User: A tyrosine on a helix of the target, a flagellar protein from Paenibacillaceae, lies amid the site modelled for this antibody Fv.

Target: MNYPMCQLCGQSTSPIKNGACETCIEEYDTIRNYIEQHPSANMMEISYATKISIKRINQFVDKGKFILVQKEE

Starting design: VH: DVQLVESGGGLVQPGGSRKLSCSASGFTISDETMHWVRQAPEKGLEWVAYIYSFGSSIYYADTVKGRFTISRDDPKNTLFLQMTSLRSEDTAMYYCVRENFIDFAWVMEFWGQGTTLTVSS VL: DIVMTQATSSVPVTPGESVSISCRSSKSLLNNIGDTGLYWFLQRPGQSPQLLIYRASDRASGVPDRFSGSGSGTAFTLTISRLEAEDVGVYYCMQGLQSPKTFGAGTKLELK

Co-folded model of the target and the binder:
């Protein structure tokens, strides 16, 4: 059984809510809440504090921007 | 349906303590980020505290830090706000609020009806 | 803390007219991923706040299209076209960019 593709990770292995799987929503939420508490944090500080790799954080930033660009597909 | 019902308000003396409750139905409270927001008489809305759906992260407004504690009881599906060293400035309607994830944004969408705390000598 | 300013405290209104409510922030509400952390709530008499607008311009579920939000950076406007009697109450803007989340003082719409 294949689920719809998650817009954040590209996998079709989990149920999605509003375009993303639960694991990706959890990571995205973790990053969001850290930034809300530390609005001047740079990418390295976010990665250290959240234990989410810089590569992964960049994927979320790119997918956010890509989600805006997806309206052009 | 998502429902949030606050209780535990009432009249309290300055310096006193009170524990507010928010009973949740229609969802599992531990799965969602929850807030307390208050509204003093004749004043606007003020954010008080929140607790993350994942992990143990808890944050407080500076005006309540050290005096208020947010917590939840997963078996009872209930959010709490334990308040101590209460001041007259804490007099307000207290709302329990659940976030919803919509279109890659977290929004404060679901509000309870509120419970009124009055701190008066 | 980010200060949210709603300069007008009260506006008398008549059903059928269009009205605009202004909100200003002491800091740009654009976050690092390009989203705007500006929200509008309506609190009708005797009720809890109801979310109307998120991201400055996106309507929440079930909100009629007569409500529209606009603006960016530090200046924002909520516009209500073809106002109905049920639209009276207090309108609050809120920033969700950073903690602590902060609200404007509110703008009350009341029938003439």
């Amino acid at each position: 059984m294949n689920y719809p593709m998650c817009q954040l990770c590209g996998q079709s292995t989990s149920p999605i809510k509003n375009g993303a799987c639960e694991t990706c929503i959890e990571e995205y939420d973790t990053i969001r809440n850290y930034i809300e508490q530390h609005p001047s944090a740079n990418m390295m500080e976010i990665s250290y504090a959240t234990k989410i790799s810089i590569k992964r954080i960049n994927q979320f930033v790119d997918k956010g921007k890509f989600i805006l660009v997806q309206k052009e597909e | 349906d998502v429902q949030l019902v606050e209780s535990g308000g009432g009249l309290v003396q300055p310096g006193g303590s009170r524990k507010l409750s928010c009973s949740a139905s229609g969802f599992t409270i531990s799965d969602e980020t929850m807030h307390w927001v208050r509204q003093a008489p004749e004043k606007g809305l003020e954010w008080v505290a929140y607790i993350y759906s994942f992990g143990s992260s808890i944050y407080y407004a500076d005006t309540v830090k050290g005096r208020f504690t947010i917590s939840r009881d997963d078996p009872k599906n209930t959010l709490f706000l334990q308040m101590t060293s209460l001041r007259s400035e804490d007099t307000a309607m207290y709302y329990c609020v659940r976030e919803n994830f919509i279109d890659f944004a977290w929004v404060m969408e679901f509000w309870g009806q509120g419970t009124t705390l009055t701190v008066s000598s | 803390d980010i200060v949210m300013t709603q300069a007008t405290s009260s506006v008398p209104v008549t059903p059928g007219e269009s009205v605009s409510i202004s909100c200003r922030s002491s800091k740009s509400l654009l976050n690092n991923i390009g989203d705007t952390g500006l929200y509008w709530f309506l609190q009708r008499p005797g009720q809890s706040p109801q979310l109307l607008i998120y991201r400055a311009s996106d309507r929440a579920s079930g909100v009629p299209d007569r409500f529209s939000g606009s603006g960016s950076g530090t200046a924002f406007t909520l516009t209500i076209s073809r106002l109905e009697a049920e639209d009276v109450g207090v309108y609050y803007c809120m920033q969700g960019l950073q903690s602590p989340k902060t609200f404007g003082a509110g703008t009350k719409l009341e029938l003439k």

Numbering runs sequentially along each chain. How does the antibody sit?

Expert: Heavy CDR-H3 aromatics gather around that tyrosine, target Y28, while CDR-H2 and CDR-L3 meet target N33, E36 and Q37 along the helix. Every structure and binding effect here is computed, not measured.

User: What does heavy E32H do to binding?

Expert: Nothing notable; predicted binding holds steady. Neither side chain keeps a contact from this CDR-H1 position. Elsewhere, heavy W106 gains target I25 and heavy F104 loses target Y28 and I67. The starting design stays.

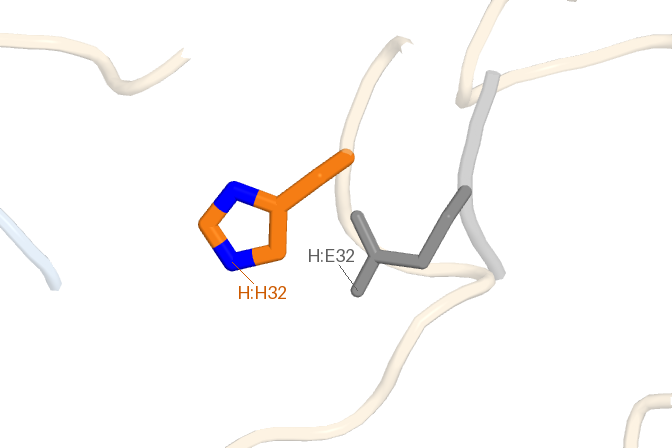
Heavy E32H, old side chain gray and new orange, with no target residue (otherwise blue) near enough to draw. Here and below, any dashes link polar atoms that lie close in one sampled model; the text goes by what most predictions agree on, which may be fewer bonds.

User: Does heavy Y52H/E99L/F101K raise, lower or preserve binding?

Expert: It lowers predicted binding sharply. Heavy Y52 rests on target N33, heavy E99 forms a salt bridge with target R32, and heavy F101 lies against target N18, I25 and Y28. The variant has no reliable placement. Removing an acid and putting charge into a largely nonpolar patch could both hurt.

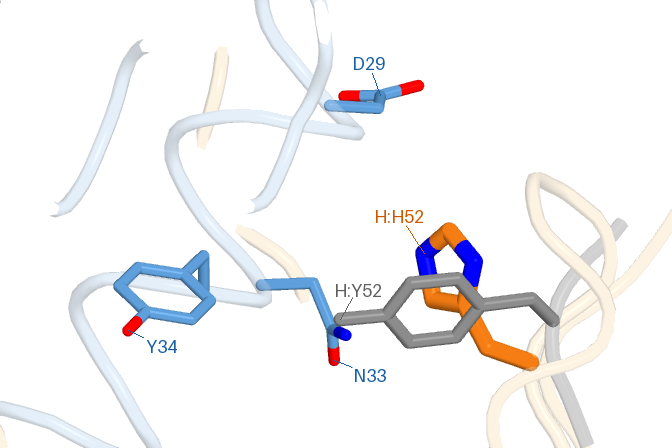
Heavy Y52H with target D29, N33 and Y34.

User: Is heavy Y50R a gain or a loss?

Expert: Seemingly neither; the prediction is a wash. The CDR-H2 tyrosine hydrogen-bonds to target N33 and Q37, whereas arginine drops those bonds and sits near the like-charged target R32. The contacts don't explain why this is tolerated.

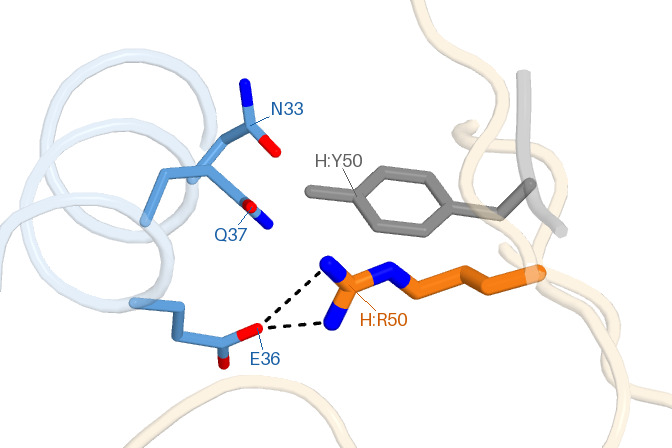
Heavy Y50R with target N33, E36 and Q37.

User: Does heavy N100E/heavy D103L/light I33R strengthen the antibody's hold?

Expert: No, predicted binding gets much weaker. Heavy N100 and D103 only graze target K17 and N18, while light I33 nestles against target Y28 and V61. No dependable pose emerges. Arginine may suit that hydrophobic spot poorly, but its effect isn't isolated.

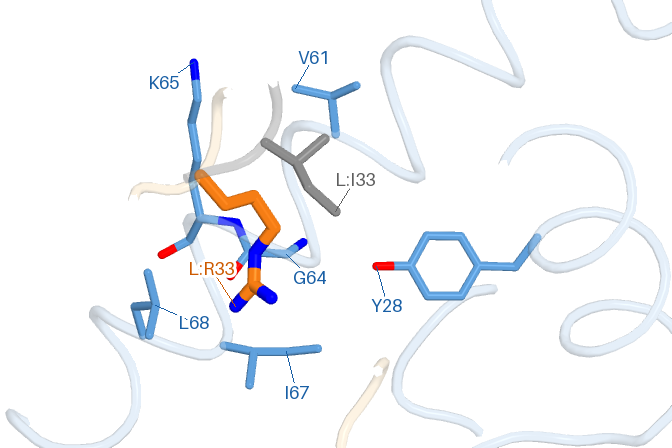
Light I33R laid onto the earlier pose, with target Y28, V61 and neighbours.

User: How would heavy Y50F/light G96N/light K101N change engagement?

Expert: It greatly weakens modelled engagement, leaving the placement uncertain. Heavy Y50 loses its hydrogen-bonding hydroxyl, light G96 gains a side chain beside target E36, and light K101 loses the charge that pairs with that glutamate. Since heavy Y50R gives up the same hydrogen bonds harmlessly, the light edits seem likelier causes.

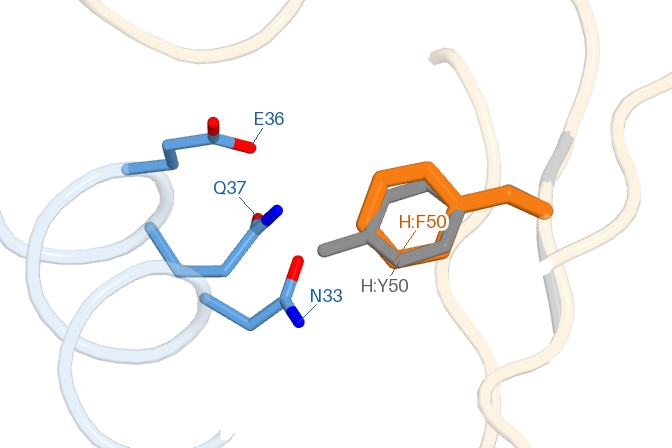
Heavy Y50F laid onto the earlier pose, with target N33, E36 and Q37.

User: Does heavy F104L reduce affinity?

Expert: No, predicted affinity stays about as is. The CDR-H3 ring contacts target Q7, L8, G19, Y28 and I67; leucine merely brushes that area. The pose shifts, light I33 leaves target Y28 and V61, and heavy S57 gains a possibly compensating hydrogen bond to target N33. The starting design still stands.

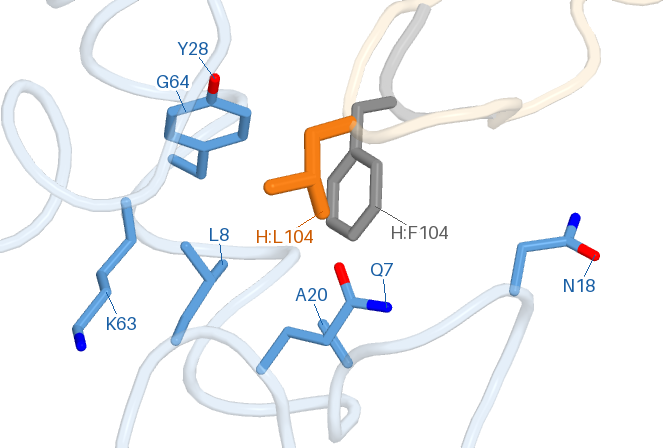
Heavy F104L with target Q7, L8, Y28 and neighbours.

User: What does heavy F54N/D103F/W106F do to binding?

Expert: It strengthens predicted binding and becomes the best design so far. Heavy N54 gives up the old ring's contact with target E26, and heavy F103 only skims the target. Heavy F106 keeps tryptophan's contacts with target Y28, D29 and R32 and adds I25. Heavy F101 also reaches target A20, light N32 meets target I46, and light D35 hydrogen-bonds to target Y28. The smaller ring may seat better on the helix, though credit belongs to the set.

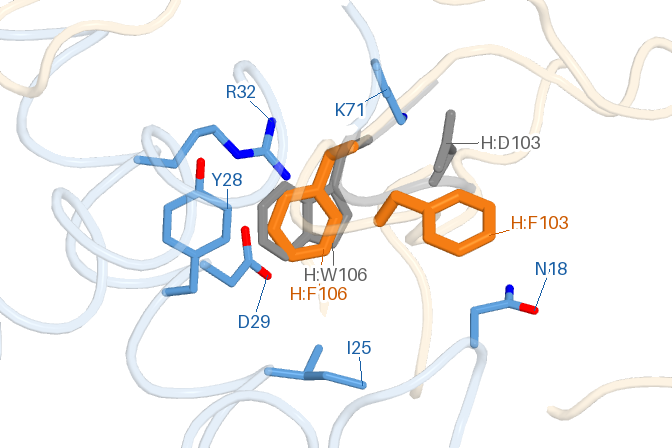
Heavy W106F/D103F with target I25, Y28, D29, R32 and neighbours.

User: Does heavy N100H raise, lower or preserve binding?

Expert: It lowers predicted binding. Asparagine lightly touches target K17 and N18; histidine grazes only N18, while heavy F103 picks up target Q7. Such faint changes don't explain the loss.

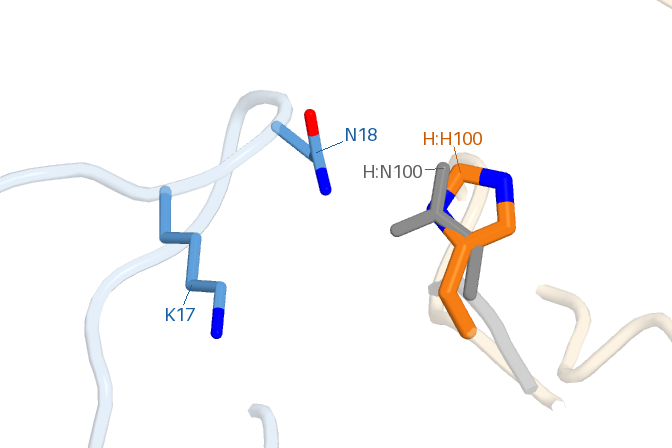
Heavy N100H with target K17 and N18.

User: Is heavy E99D/heavy F101W/light K101N a gain or a loss?

Expert: Seemingly a large predicted loss, with no trustworthy pose. Heavy E99 and light K101 supply salt bridges to target R32 and E36, and heavy F101 fits against target A20, I25 and Y28. A shorter acid, a bulkier ring or the missing positive charge could each be responsible.

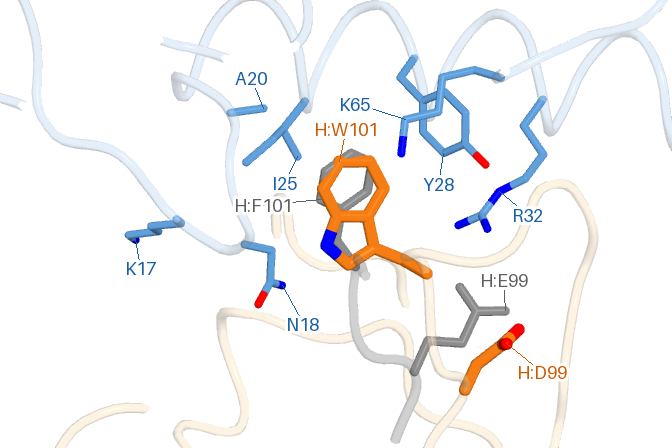
Heavy F101W/E99D with target I25, Y28, R32 and neighbours.

User: Does light L97F strengthen the hold?

Expert: Yes, predicted binding strengthens, making this the best design so far. The CDR-L3 leucine hardly reaches target E36, whereas phenylalanine lies against target P39. Aromatic rings often pair well with proline, though that may not be the whole cause. Heavy Y52 loses a hydrogen bond to target D29, and light N32 leaves target I46.

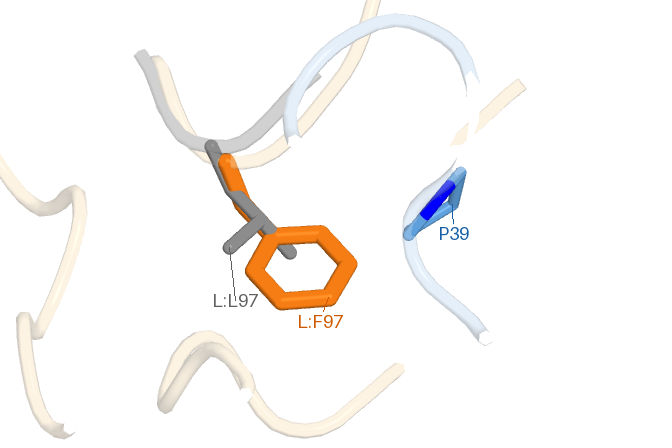
Light L97F with target P39.

User: How would heavy S57R/heavy N100K/light F97D change engagement?

Expert: It severely weakens modelled engagement, and the variant finds no convincing position. Heavy S57 hydrogen-bonds to target N33, heavy N100 borders target K17, and light F97 covers target P39. Facing lysine with lysine and swapping a ring for an acid are both plausible costs.

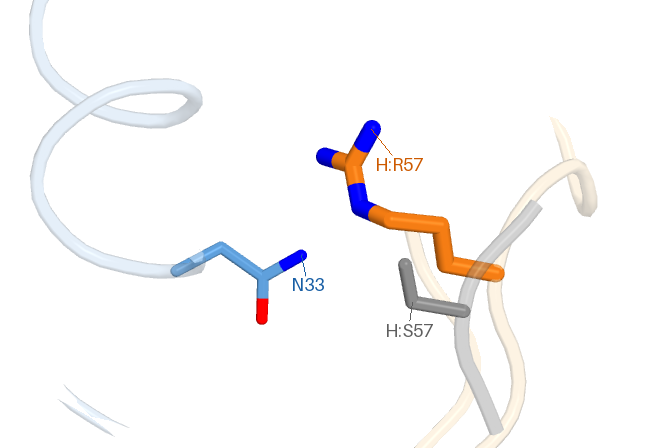
Heavy S57R laid onto the earlier pose, with target N33.

User: Does heavy E99L/heavy F104Y/light Q98N reduce affinity?

Expert: Yes, predicted affinity falls steeply, and the pose is unresolved. Leucine cannot keep heavy E99's salt bridge to target R32. Tyrosine adds a hydroxyl where heavy F104 meets target L8, Y28 and I67, and asparagine shortens light Q98 against target P39. Heavy E99L recurs in a large loss, but again in company.

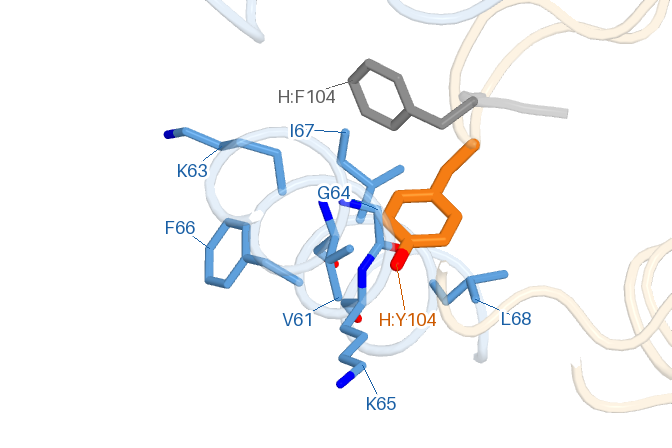
Heavy F104Y laid onto the earlier pose, with target V61, K63, I67 and neighbours.

User: What does light F97W do to binding?

Expert: It weakens predicted binding dramatically. Phenylalanine rests on target P39, but tryptophan only brushes P39 and E36. Light N31 loses target I35, light N32 loses its hydrogen bond to the target P39 backbone, and heavy F101 loses target A20. The larger ring probably unsettles the neighbouring loop.

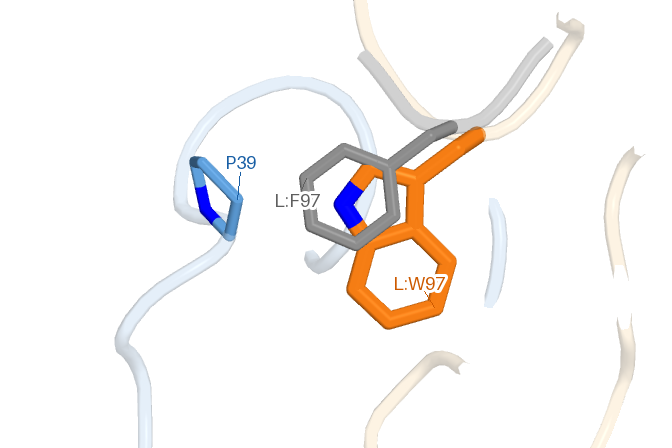
Light F97W with target P39.

User: Does heavy Y59Q/light I33V/light D35E raise, lower or preserve binding?

Expert: It lowers predicted binding. Heavy Q59 keeps contact with target Q37 and adds a hydrogen bond, and light E35 retains the bond to target Y28. Light V33 keeps target I35 and V61 and gains M43, but loses Y28 and I31. Valine may underfill this hydrophobic patch, although the edits aren't separated.

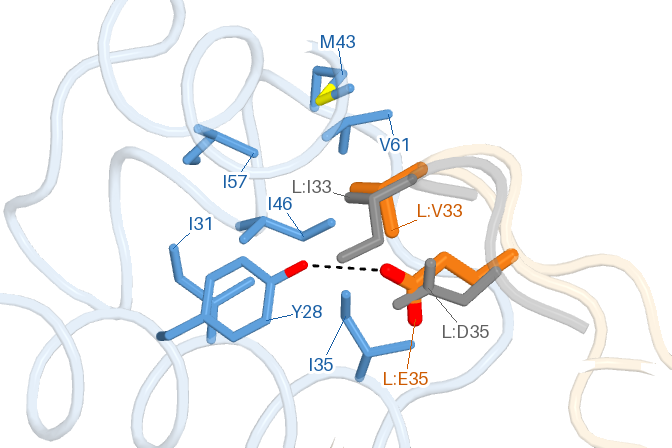
Light I33V/D35E with target Y28, I31, I35, V61 and neighbours.

User: Is heavy Y52T/heavy F103Y/light K27L a gain or a loss?

Expert: Seemingly a loss in predicted binding. Heavy Y52 spans target D29 and N33 and hydrogen-bonds to T30; threonine scarcely reaches N33. Heavy Y103 loses phenylalanine's contacts with target I67 and K71, and light L27 drops a faint touch on target P39. Light D35 also loses its bond to target Y28. Reduced aromatic coverage may explain the decline.

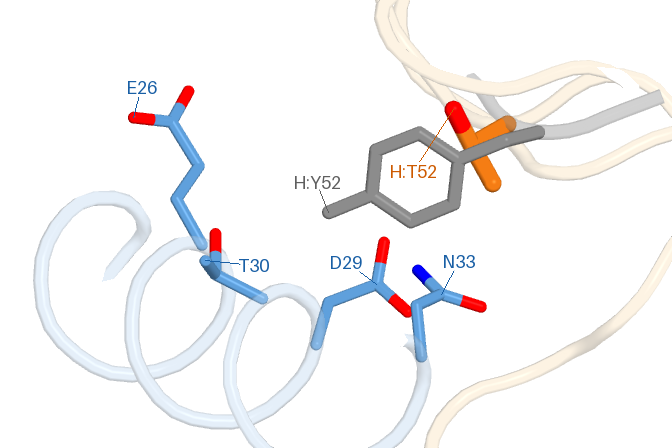
Heavy Y52T with target E26, D29, T30 and N33.

User: Does light F97V strengthen the hold?

Expert: No, predicted binding stays roughly where it is. Valine leaves target P39 and just grazes I35 and E36, while light N32 gains contact with target I35. So the ring on proline appears dispensable, and the contacts don't fully explain why leucine does worse. Phenylalanine is kept.

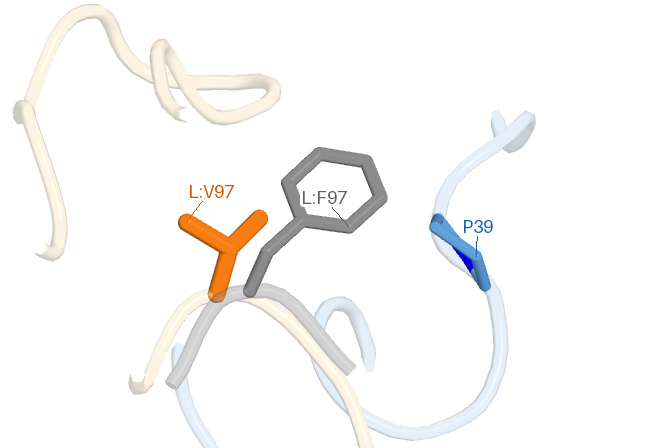
Light F97V with target P39.

User: How would heavy I58K/heavy N100E/light N32I change engagement?

Expert: It strengthens modelled engagement and becomes the best design so far. Heavy E100 turns a glancing contact into a salt bridge with target K17. Light I32 trades hydrogen bonds to the target P39 and A41 backbone for packing against I35, N42 and M43, and light D35 gains a salt bridge to target K63. Heavy position 58 makes no lasting contact either way. Charge pairing and hydrophobic cover may both contribute, and the earlier loss involving heavy N100E may stem from its companions.

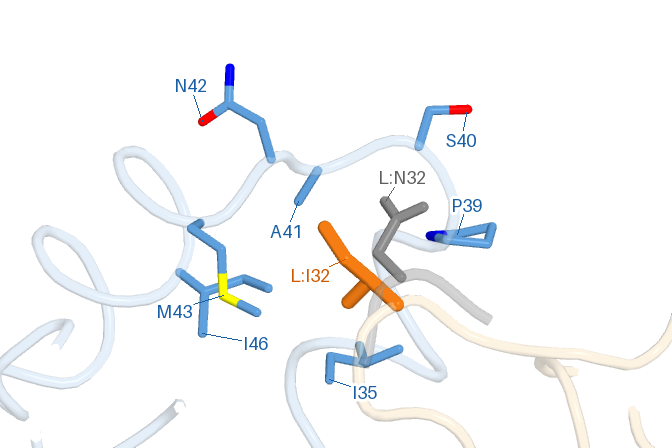
Light N32I with target I35, N42, M43 and neighbours.

User: Does heavy E99D/F101L/F106R reduce affinity?

Expert: Yes, it greatly reduces predicted affinity. Heavy D99 loses the salt bridge to target R32. Heavy L101 keeps target I25 and gains D29 but loses N18, A20 and Y28. Heavy R106 pairs with target D29, yet abandons I25 and Y28 and sits beside the like-charged R32. Heavy E100's bridge to target K17 also goes. One new charge pair apparently cannot offset all that.

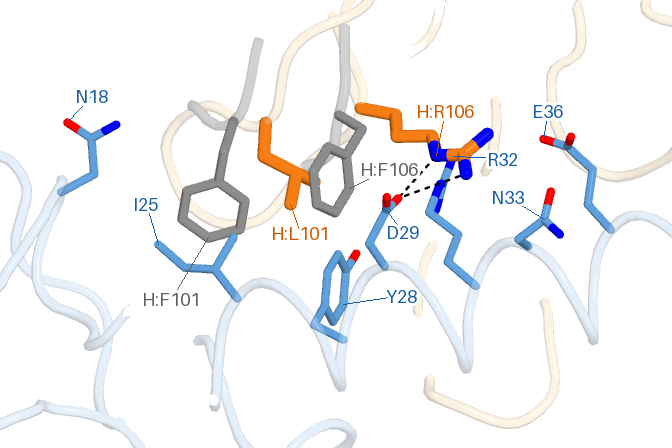
Heavy F101L/F106R with target I25, Y28, D29, R32 and neighbours.

User: Which design is best overall?

Expert: The one carrying heavy F54N/I58K/N100E/D103F/W106F and light N32I/L97F. Its predicted binding is far better than the start's, with moderate confidence in the interface.

Final design: VH: DVQLVESGGGLVQPGGSRKLSCSASGFTISDETMHWVRQAPEKGLEWVAYIYSNGSSKYYADTVKGRFTISRDDPKNTLFLQMTSLRSEDTAMYYCVREEFIFFAFVMEFWGQGTTLTVSS VL: DIVMTQATSSVPVTPGESVSISCRSSKSLLNIIGDTGLYWFLQRPGQSPQLLIYRASDRASGVPDRFSGSGSGTAFTLTISRLEAEDVGVYYCMQGFQSPKTFGAGTKLELK

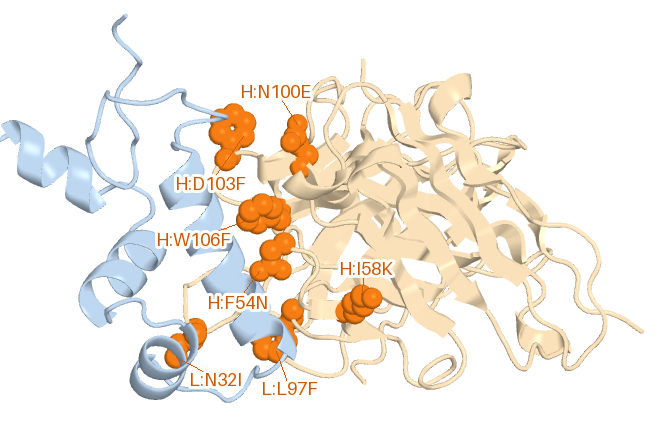
The final complex, target pale blue and binder pale orange, with changed side chains as orange spheres.

User: What does this target want from a binder?

Expert: The predictions favor phenylalanines at heavy 101 and 106 over target I25 and Y28, isoleucines at light 32 and 33 around target I35, and tyrosine at heavy 52 along target D29, T30 and N33. Around these, they favor matched charges: heavy E99 with target R32, heavy E100 with target K17, light D35 with target K63, and light K101 with target E36. Most of this rests on combined edits, so individual contributions remain inferences.

Single edits show that light 97 does best with phenylalanine or valine, and that heavy 32, 50 and 104 tolerate some change. The predictions argue against tryptophan at light 97 and histidine at heavy 100 and, less directly, against shortening or removing the heavy E99 acid or putting positive charges into the hydrophobic contacts around target Y28.